Engineer: Let's start with the surface this binder covers. The target is an MPN domain-containing protein from Brevibacillus, and the binder is a nanobody. Here are both sequences, numbered sequentially along each chain rather than by an antibody scheme.
Target: MTRTVWDEIIRDSLEKRPNETCGLLSGRNGSAQTVWRMENTLKSPVAFAMDPKQIQHVFHEMALRGEHLVGIYHSHPTAPPIPSPEDIAYCRYPEVAYLIVSLASPQPVLGCFRIEGSFARMYPYTVRN
Starting binder: QVQLQESGGGLVQAGGSLRLSCAASGTSVSYLNMGWYRQAPGKERELVASIRFSGRLKYADSVKGRFTISRDNAKNTVYLQMNSLKPEDTAVYYCAVELFTFSKGEPPEYYWGQGTQVTVSS

Folding the sequences together gives this model.
């Protein structure tokens, strides 16, 4: 992912504190190029959900850009940057990167994962200028 | 809104072939999870084949080796090639798009086509 994408995810997460932030990432050839900030309809510090109508609109916009879904992100305002049991249980998209921004430390920490079935695996990422 | 239009169903003798088509509008099939489902009278709707936005494929055990799902992004269409048809394949076949959900405890929701009848005679 680029520095711009990384910065946008962090900024979105800090702006929505104390609630969980959520959003989608799209791009070409598996590279995240566009951040789609999504409303957390639960307005909760420990959970998130996205409006299905907003999701459909964002996918339409991705298509207009010639991009596809490459990642999903959400924040943990007070928890570590690892998927919760609920994140793992409700994941239905093993094809995309799951990014979790922890704001529990003074500096935000971003973890990146792939979730398949009942397991999460750490997925290395690089930030490019 | 997403709209799905199935075609290609009909009556065929056992051992024959049919190709089902699902033309999508209001979205692109290149980044959707789509599938073919079927429902015989008195039975529950079951997955036949699916193709995920990534290209990952899945087939029901009962159709493996006989059915092939494919996607043509230029025509915005998903196909089901059905070979070596058997009378037990008789059903209404539905094209479906899996709606993305990120809500806890919610099952996946699908947007369904109208269905197309496939009848396999002995």

Analyst: The surface is a mostly greasy patch with a charged rim. Target residues F59 and I55 (helix), L24, L69 and I72 (strands) and M50 and Y93 (loops) form the greasy part, and CDR3 residues F100 and F102 sit on it. At the rim, the target's R92 and E95 meet CDR2: R52 forms a salt bridge with E95 and S54 hydrogen-bonds to it. CDR1 reaches the target's A63 and H68 through Y31. All of this is modelled: structures and verdicts alike are computed, each verdict coming from a structure prediction model's view of the interface, with no assay behind it.

Engineer: First mutant: F53H/R56T/P108V. In CDR2, F53 packs on the target's E95 and V96, and R56 sits loosely near P94 and E116. In CDR3, P108 rests on R92. How well does this binder bind afterwards?

Analyst: Probably less well than before, so the start remains the running best. The model can't place this mutant with confidence, so its new contacts are unreadable. One plausible factor is that threonine gives up R56's positive charge near the acidic E116.

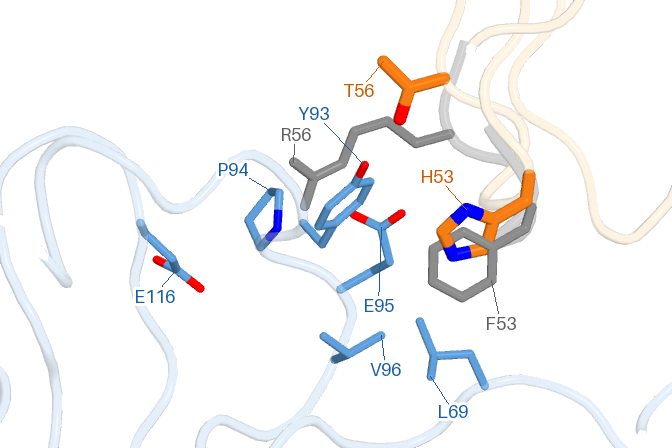
F53H and R56T near target residues L69, Y93, P94, E95, V96 and E116, with old side chains gray, new ones orange and the target's blue. Dashes in these pictures mark polar contacts in a single prediction; the text goes by what most predictions agree on, which may be fewer bonds.

Engineer: Next, S54N/F100L/F102I. S54 hydrogen-bonds to E95, F100 packs on F59, L69 and Y93, and F102 packs on L24, M50, I55, I72 and Y93. Is that a step backward?

Analyst: Yes, predicted binding worsens, and the running best stays. Again no trustworthy pose emerges. Both CDR3 edits swap an aromatic ring for a smaller aliphatic chain, which may fill the greasy patch less well, but the trio can't be separated.

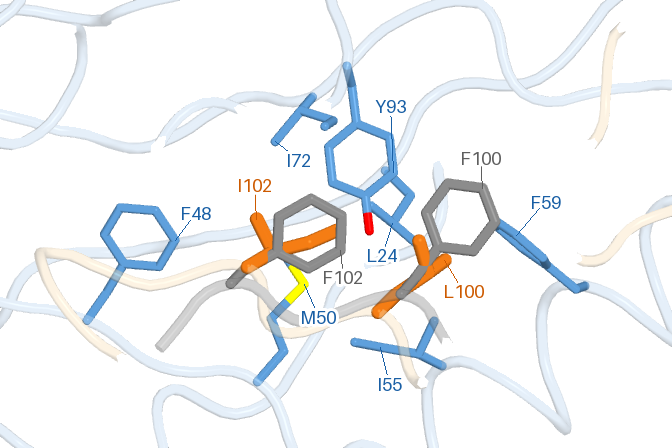
F100L and F102I near target residues L24, F48, M50, I55, F59, I72 and Y93.

Engineer: Y31I/R52I/F100L, then. Y31 packs on A63 and H68. R52 has its salt bridge with E95 and a hydrogen bond to the backbone of R92. F100 is on F59, L69 and Y93. Does this damage the interface?

Analyst: Yes, binding likely suffers, and the start is kept. The pose is too uncertain to read. Isoleucine at 52 can't carry the charge that pairs with E95, a likely part of the loss.

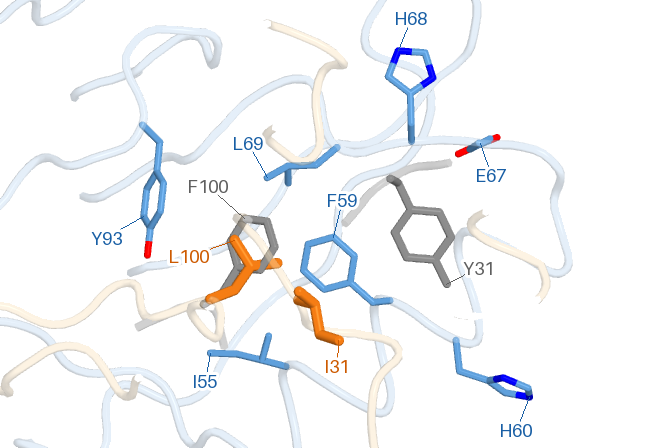
F100L and Y31I near target residues I55, F59, H60, E67, H68, L69 and Y93.

Engineer: V29S/S103D/E106R. V29 in CDR1 and E106 in CDR3 have no steady target contact, while S103 packs on A49. Help or hurt?

Analyst: Help, by the prediction, and this mutant becomes the running best. D103 still packs on A49, R106 gains a hydrogen bond from its own backbone to R92, and Y31 now hydrogen-bonds to the backbone of E67. Since the new bond at 106 is a backbone one, the contacts don't show what the arginine side chain adds, or which edit matters most.

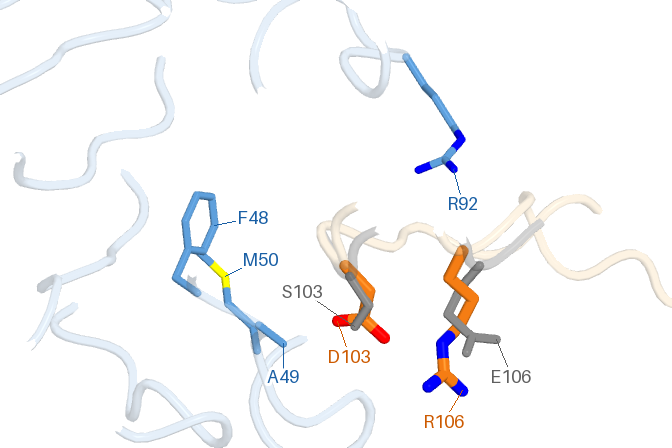
S103D and E106R near target residues F48, A49, M50 and R92.

Engineer: On that background, S28Y/K104P/Y110E. S28 and Y110 touch nothing steadily. K104 packs on F48 and E86 and forms a salt bridge with D87. What is the expected affinity change?

Analyst: An increase, so this is the new running best, even though a salt bridge disappears. P104 packs on Y90, Y28 comes near Q56, L32 reaches Y93, and F102 gains a backbone hydrogen bond with M50. Y31 lets go of F59, H68 and E67. Perhaps a compact, uncharged proline suits Y90 well enough to offset the lost charge pair, though the edits came together.

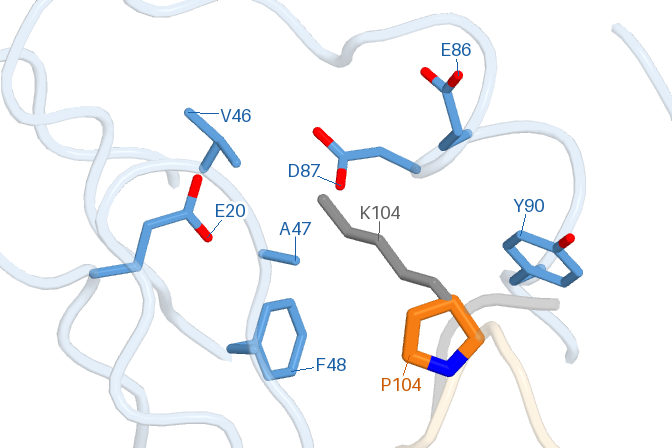
K104P near target residues E20, V46, A47, F48, E86, D87 and Y90.

Engineer: S30Y/R52L/F100V. S30 packs on F59, R52 holds E95 and the backbone of R92, and F100 packs on F59 and Y93. How well does it bind after that?

Analyst: Probably much less well, and the running best is unchanged. The mutant has no reliable pose. As with isoleucine, leucine at 52 leaves E95 without its charged partner, which probably contributes.

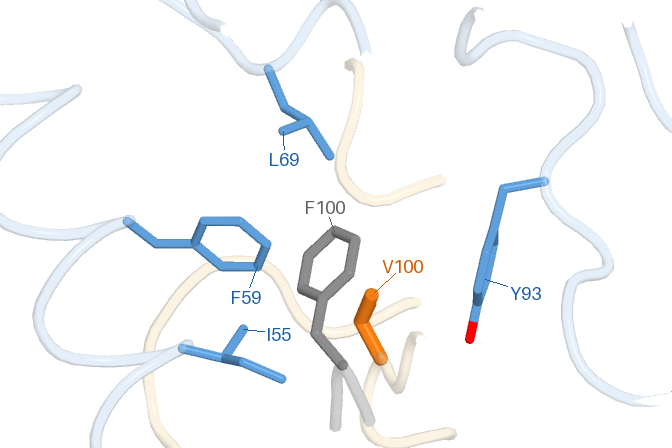
F100V near target residues I55, F59, L69 and Y93.

Engineer: S29N/S30V/L32I, all in CDR1. S29 lies close to F59, S30 packs on F59, and L32 packs on Y93. A step backward?

Analyst: Yes, predicted binding drops, and the edits are not kept. Yet N29 hydrogen-bonds to Q56, V30 stays on F59, I32 stays on Y93, and P104 adds A49. The one visible loss is F53 leaving V96, so the contacts don't really explain the result.

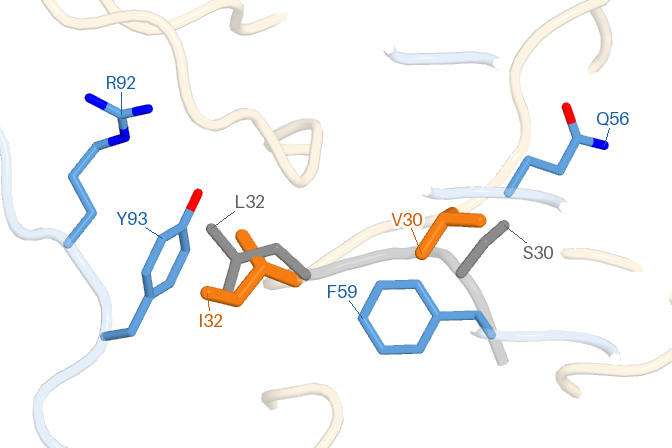
L32I and S30V near target residues Q56, F59, R92 and Y93.

Engineer: Y28T/L32N/T101S. Y28 is loosely near Q56, L32 packs on Y93, and T101 makes a backbone hydrogen bond to Y93. Does this damage the interface?

Analyst: No, it likely benefits binding, and this mutant becomes the running best. N32 hydrogen-bonds to Q56, a sensible match of two polar side chains. T28 sits near Q56, F59, H60 and A63, S101 keeps the backbone bond, and Y31 packs on F59 and M62 and bonds to the backbone of A63. The cost is that F102 moves off L24 and I55.

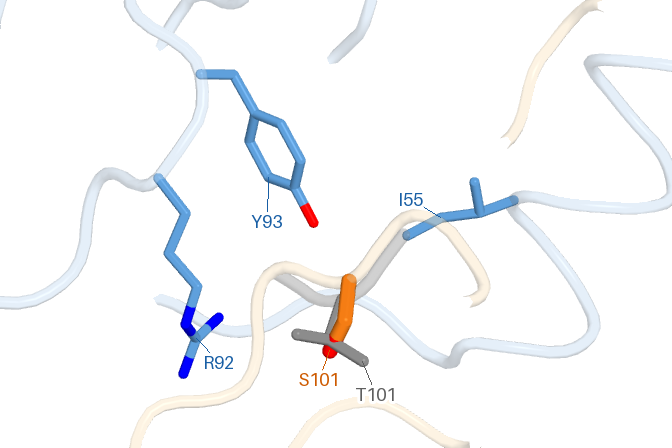
T101S near target residues I55, R92 and Y93.

Engineer: T28S/Y31F/S101V. T28 has those loose contacts. Y31 packs on F59, M62, A63 and H68 and hydrogen-bonds to the backbones of A63 and E67. S101 has its backbone bond to Y93. Help or hurt?

Analyst: Hurt, as modelled, and the running best stands. F31 loses steady contact altogether; without the hydroxyl, it can't make tyrosine's hydrogen bonds. V101 keeps its backbone bond, but N32 loses Q56 and L99 does too. S30 gains F59 and F102 regains L24, evidently not enough.

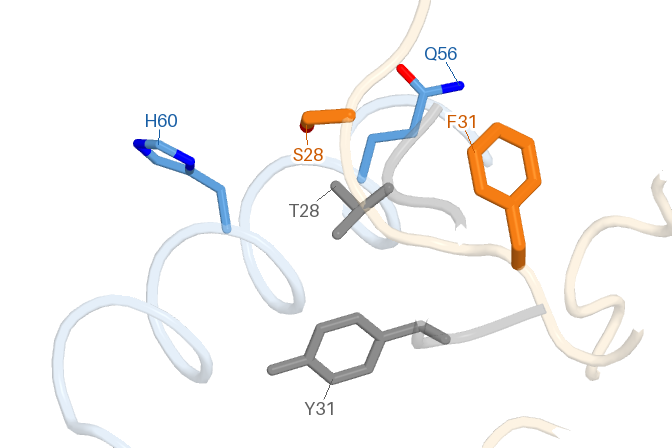
Y31F and T28S near target residues Q56 and H60, with the old binder laid onto the new pose.

Engineer: S54Q/R56Q/R106Y. S54 hydrogen-bonds to E95, R56 is loosely beside E95, and R106 is near P52. What affinity change is expected?

Analyst: A large decrease, so nothing is carried forward. Q54 stays on E95 and bonds to the backbone of L69, the binder's new Q56 packs on E95, and Y106 has no steady contact. Contacts are not scarce, then; losing R56's positive charge next to acidic E95 may matter more.

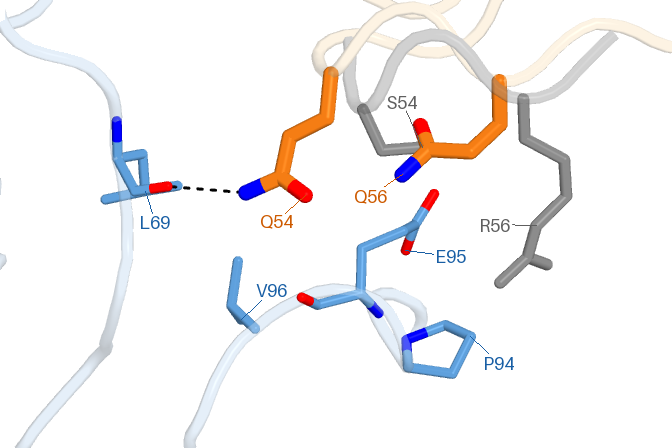
S54Q and R56Q near target residues L69, P94, E95 and V96.

Engineer: Y31H/N33V/L99F. Y31 has its broad set of contacts from F59 to H68, N33 is loosely near Y93, and L99 packs on Q56. How well does it bind?

Analyst: Probably far less well, and the running best is kept. H31 packs on F59, H68 and L69 and bonds to the backbone of L69, while F99 stays on Q56. But N32 loses its bond to Q56, F53 leaves Y93 and F100 leaves I55. The trouble seems spread across neighbors, with no single edit to blame.

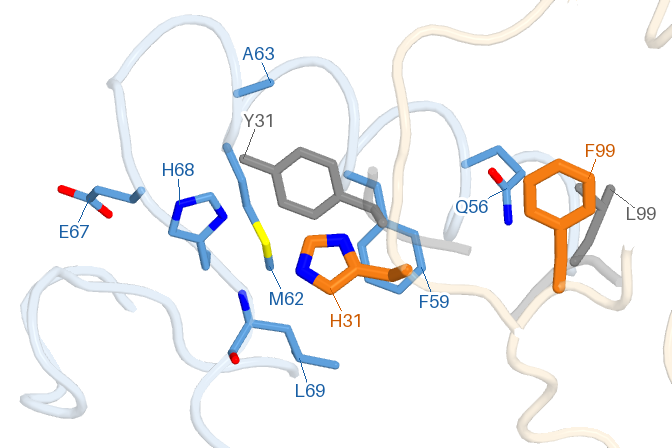
Y31H and L99F near target residues Q56, F59, M62, A63, E67, H68 and L69.

Engineer: Y31G/S101Q/P104F. Y31 is as before, S101 has its backbone bond to Y93, and P104 packs on A49 and Y90. A step backward?

Analyst: Yes, a large one by the prediction, and the running best remains. G31 has no side chain to replace the tyrosine and only brushes F59. Q101 keeps the backbone bond and F104 packs on F48 and Y90, but L99 loses Q56, F100 loses I72 and F102 loses C91.

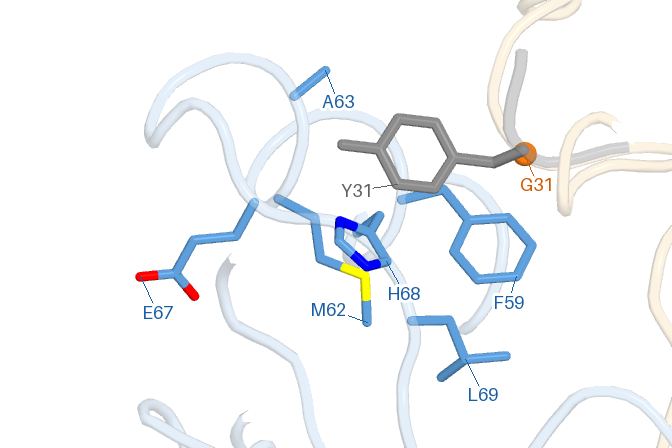
Y31G near target residues F59, M62, A63, E67, H68 and L69.

Engineer: Y31D/S54R/P108L. Y31 still has its full set, S54 bonds to E95, and P108 packs on R92. Does this damage the interface?

Analyst: Yes, binding likely suffers badly, and the mutant is dropped. D31 keeps only F59, R54 leaves E95 for the backbone of L69, and L108 stays on R92. Aspartate is smaller than tyrosine and has no ring, so it probably covers less of the target there.

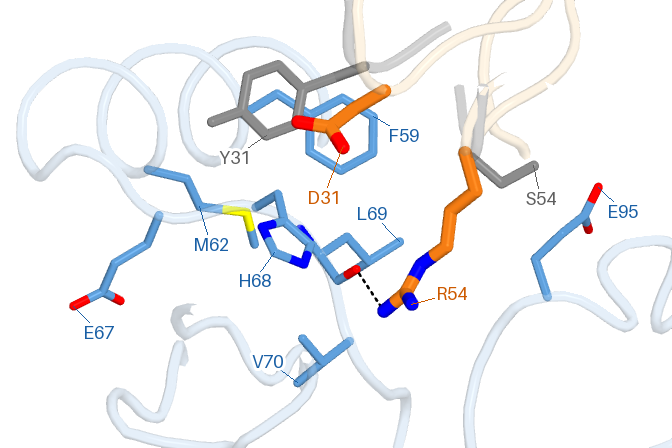
Y31D and S54R near target residues F59, M62, E67, H68, L69, V70 and E95.

Engineer: T27S/S54A/F102V. T27 hydrogen-bonds to Q56 and S54 to E95. F102 packs on F48, M50, I72, C91, Y93 and Y98, with a backbone bond to M50. Help or hurt?

Analyst: Neither, really: predicted binding is about the same, and the running best stays. A54 still packs on E95 without the hydrogen bond, S27 is only near Q56, and V102 keeps F48, M50 and the backbone bond while adding I55. Valine is smaller but still nonpolar, which may be why the patch tolerates it.

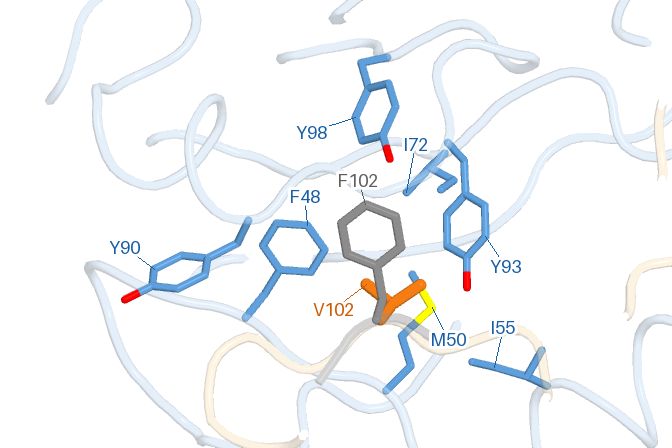
F102V near target residues F48, M50, I55, I72, Y90, Y93 and Y98.

Engineer: Y31I/S101T/G105Y. Y31 has its full set, S101 its backbone bond to Y93, and G105 no steady contact. What affinity change is expected?

Analyst: An increase, making this the new running best. I31 touches nothing steadily, T101 keeps the backbone bond, and Y105 packs on L42. S29 gains F59 and H60, while N32 loses its bond to Q56. The large side chain at 105 offers new surface for L42, a plausible gain that may outweigh what Y31 gave up.

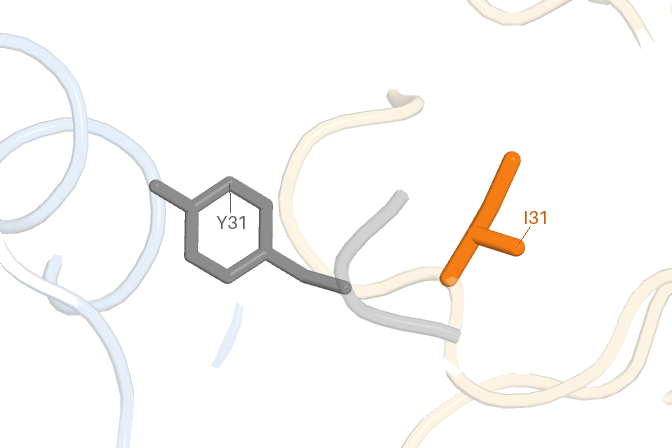
Y31I, with the old binder laid onto the new pose and no target residue close enough to be drawn.

Engineer: So where does the series end up?

Analyst: With that mutant as the overall best, predicted to bind far better than the start, in a confidently modelled pose.
Final binder: QVQLQESGGGLVQAGGSLRLSCAASGTTSSINNMGWYRQAPGKERELVASIRFSGRLKYADSVKGRFTISRDNAKNTVYLQMNSLKPEDTAVYYCAVELFTFDPYRPPEEYWGQGTQVTVSS

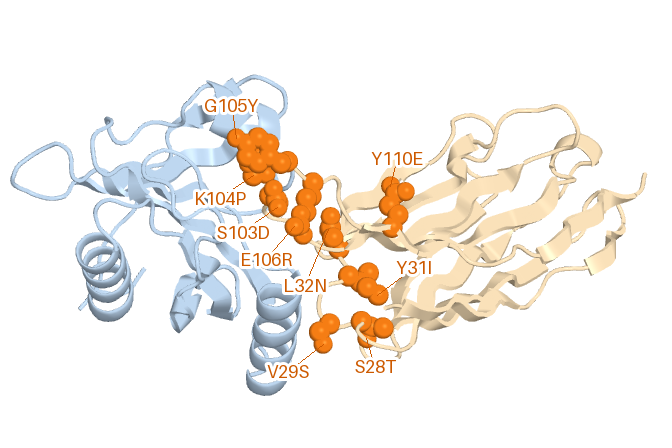
The whole final complex, target pale blue and binder pale orange, with side chains that differ from the start as orange spheres.

Engineer: What does this target want from a binder?

Analyst: The predictions favor a greasy CDR3 center and a charged CDR2 edge. F100 should stay a large aromatic: leucine and valine appear only in losing mutants, though always with other edits. Position 102 needs a nonpolar side chain, and valine can serve. In CDR2, keep R52 and R56 positive to face E95 and E116; every uncharged replacement sits in a losing mutant. Position 54 seems to want something small, since alanine holds level while asparagine, glutamine and arginine go down in mixed company.

Around the center, proline at 104 and tyrosine at 105 come with gains, whereas phenylalanine at 104 comes with a large loss. Serine or threonine suits 101, whose bond to Y93 comes from the backbone and survives every swap with a readable pose. Position 31 gives no clean rule: phenylalanine, histidine, glycine and aspartate all lose, yet isoleucine loses in one mutant and wins in another. So avoid stripping charge from CDR2 or shrinking F100, and don't judge a mutant by its number of contacts alone. Whether any of these designs really binds is still unknown.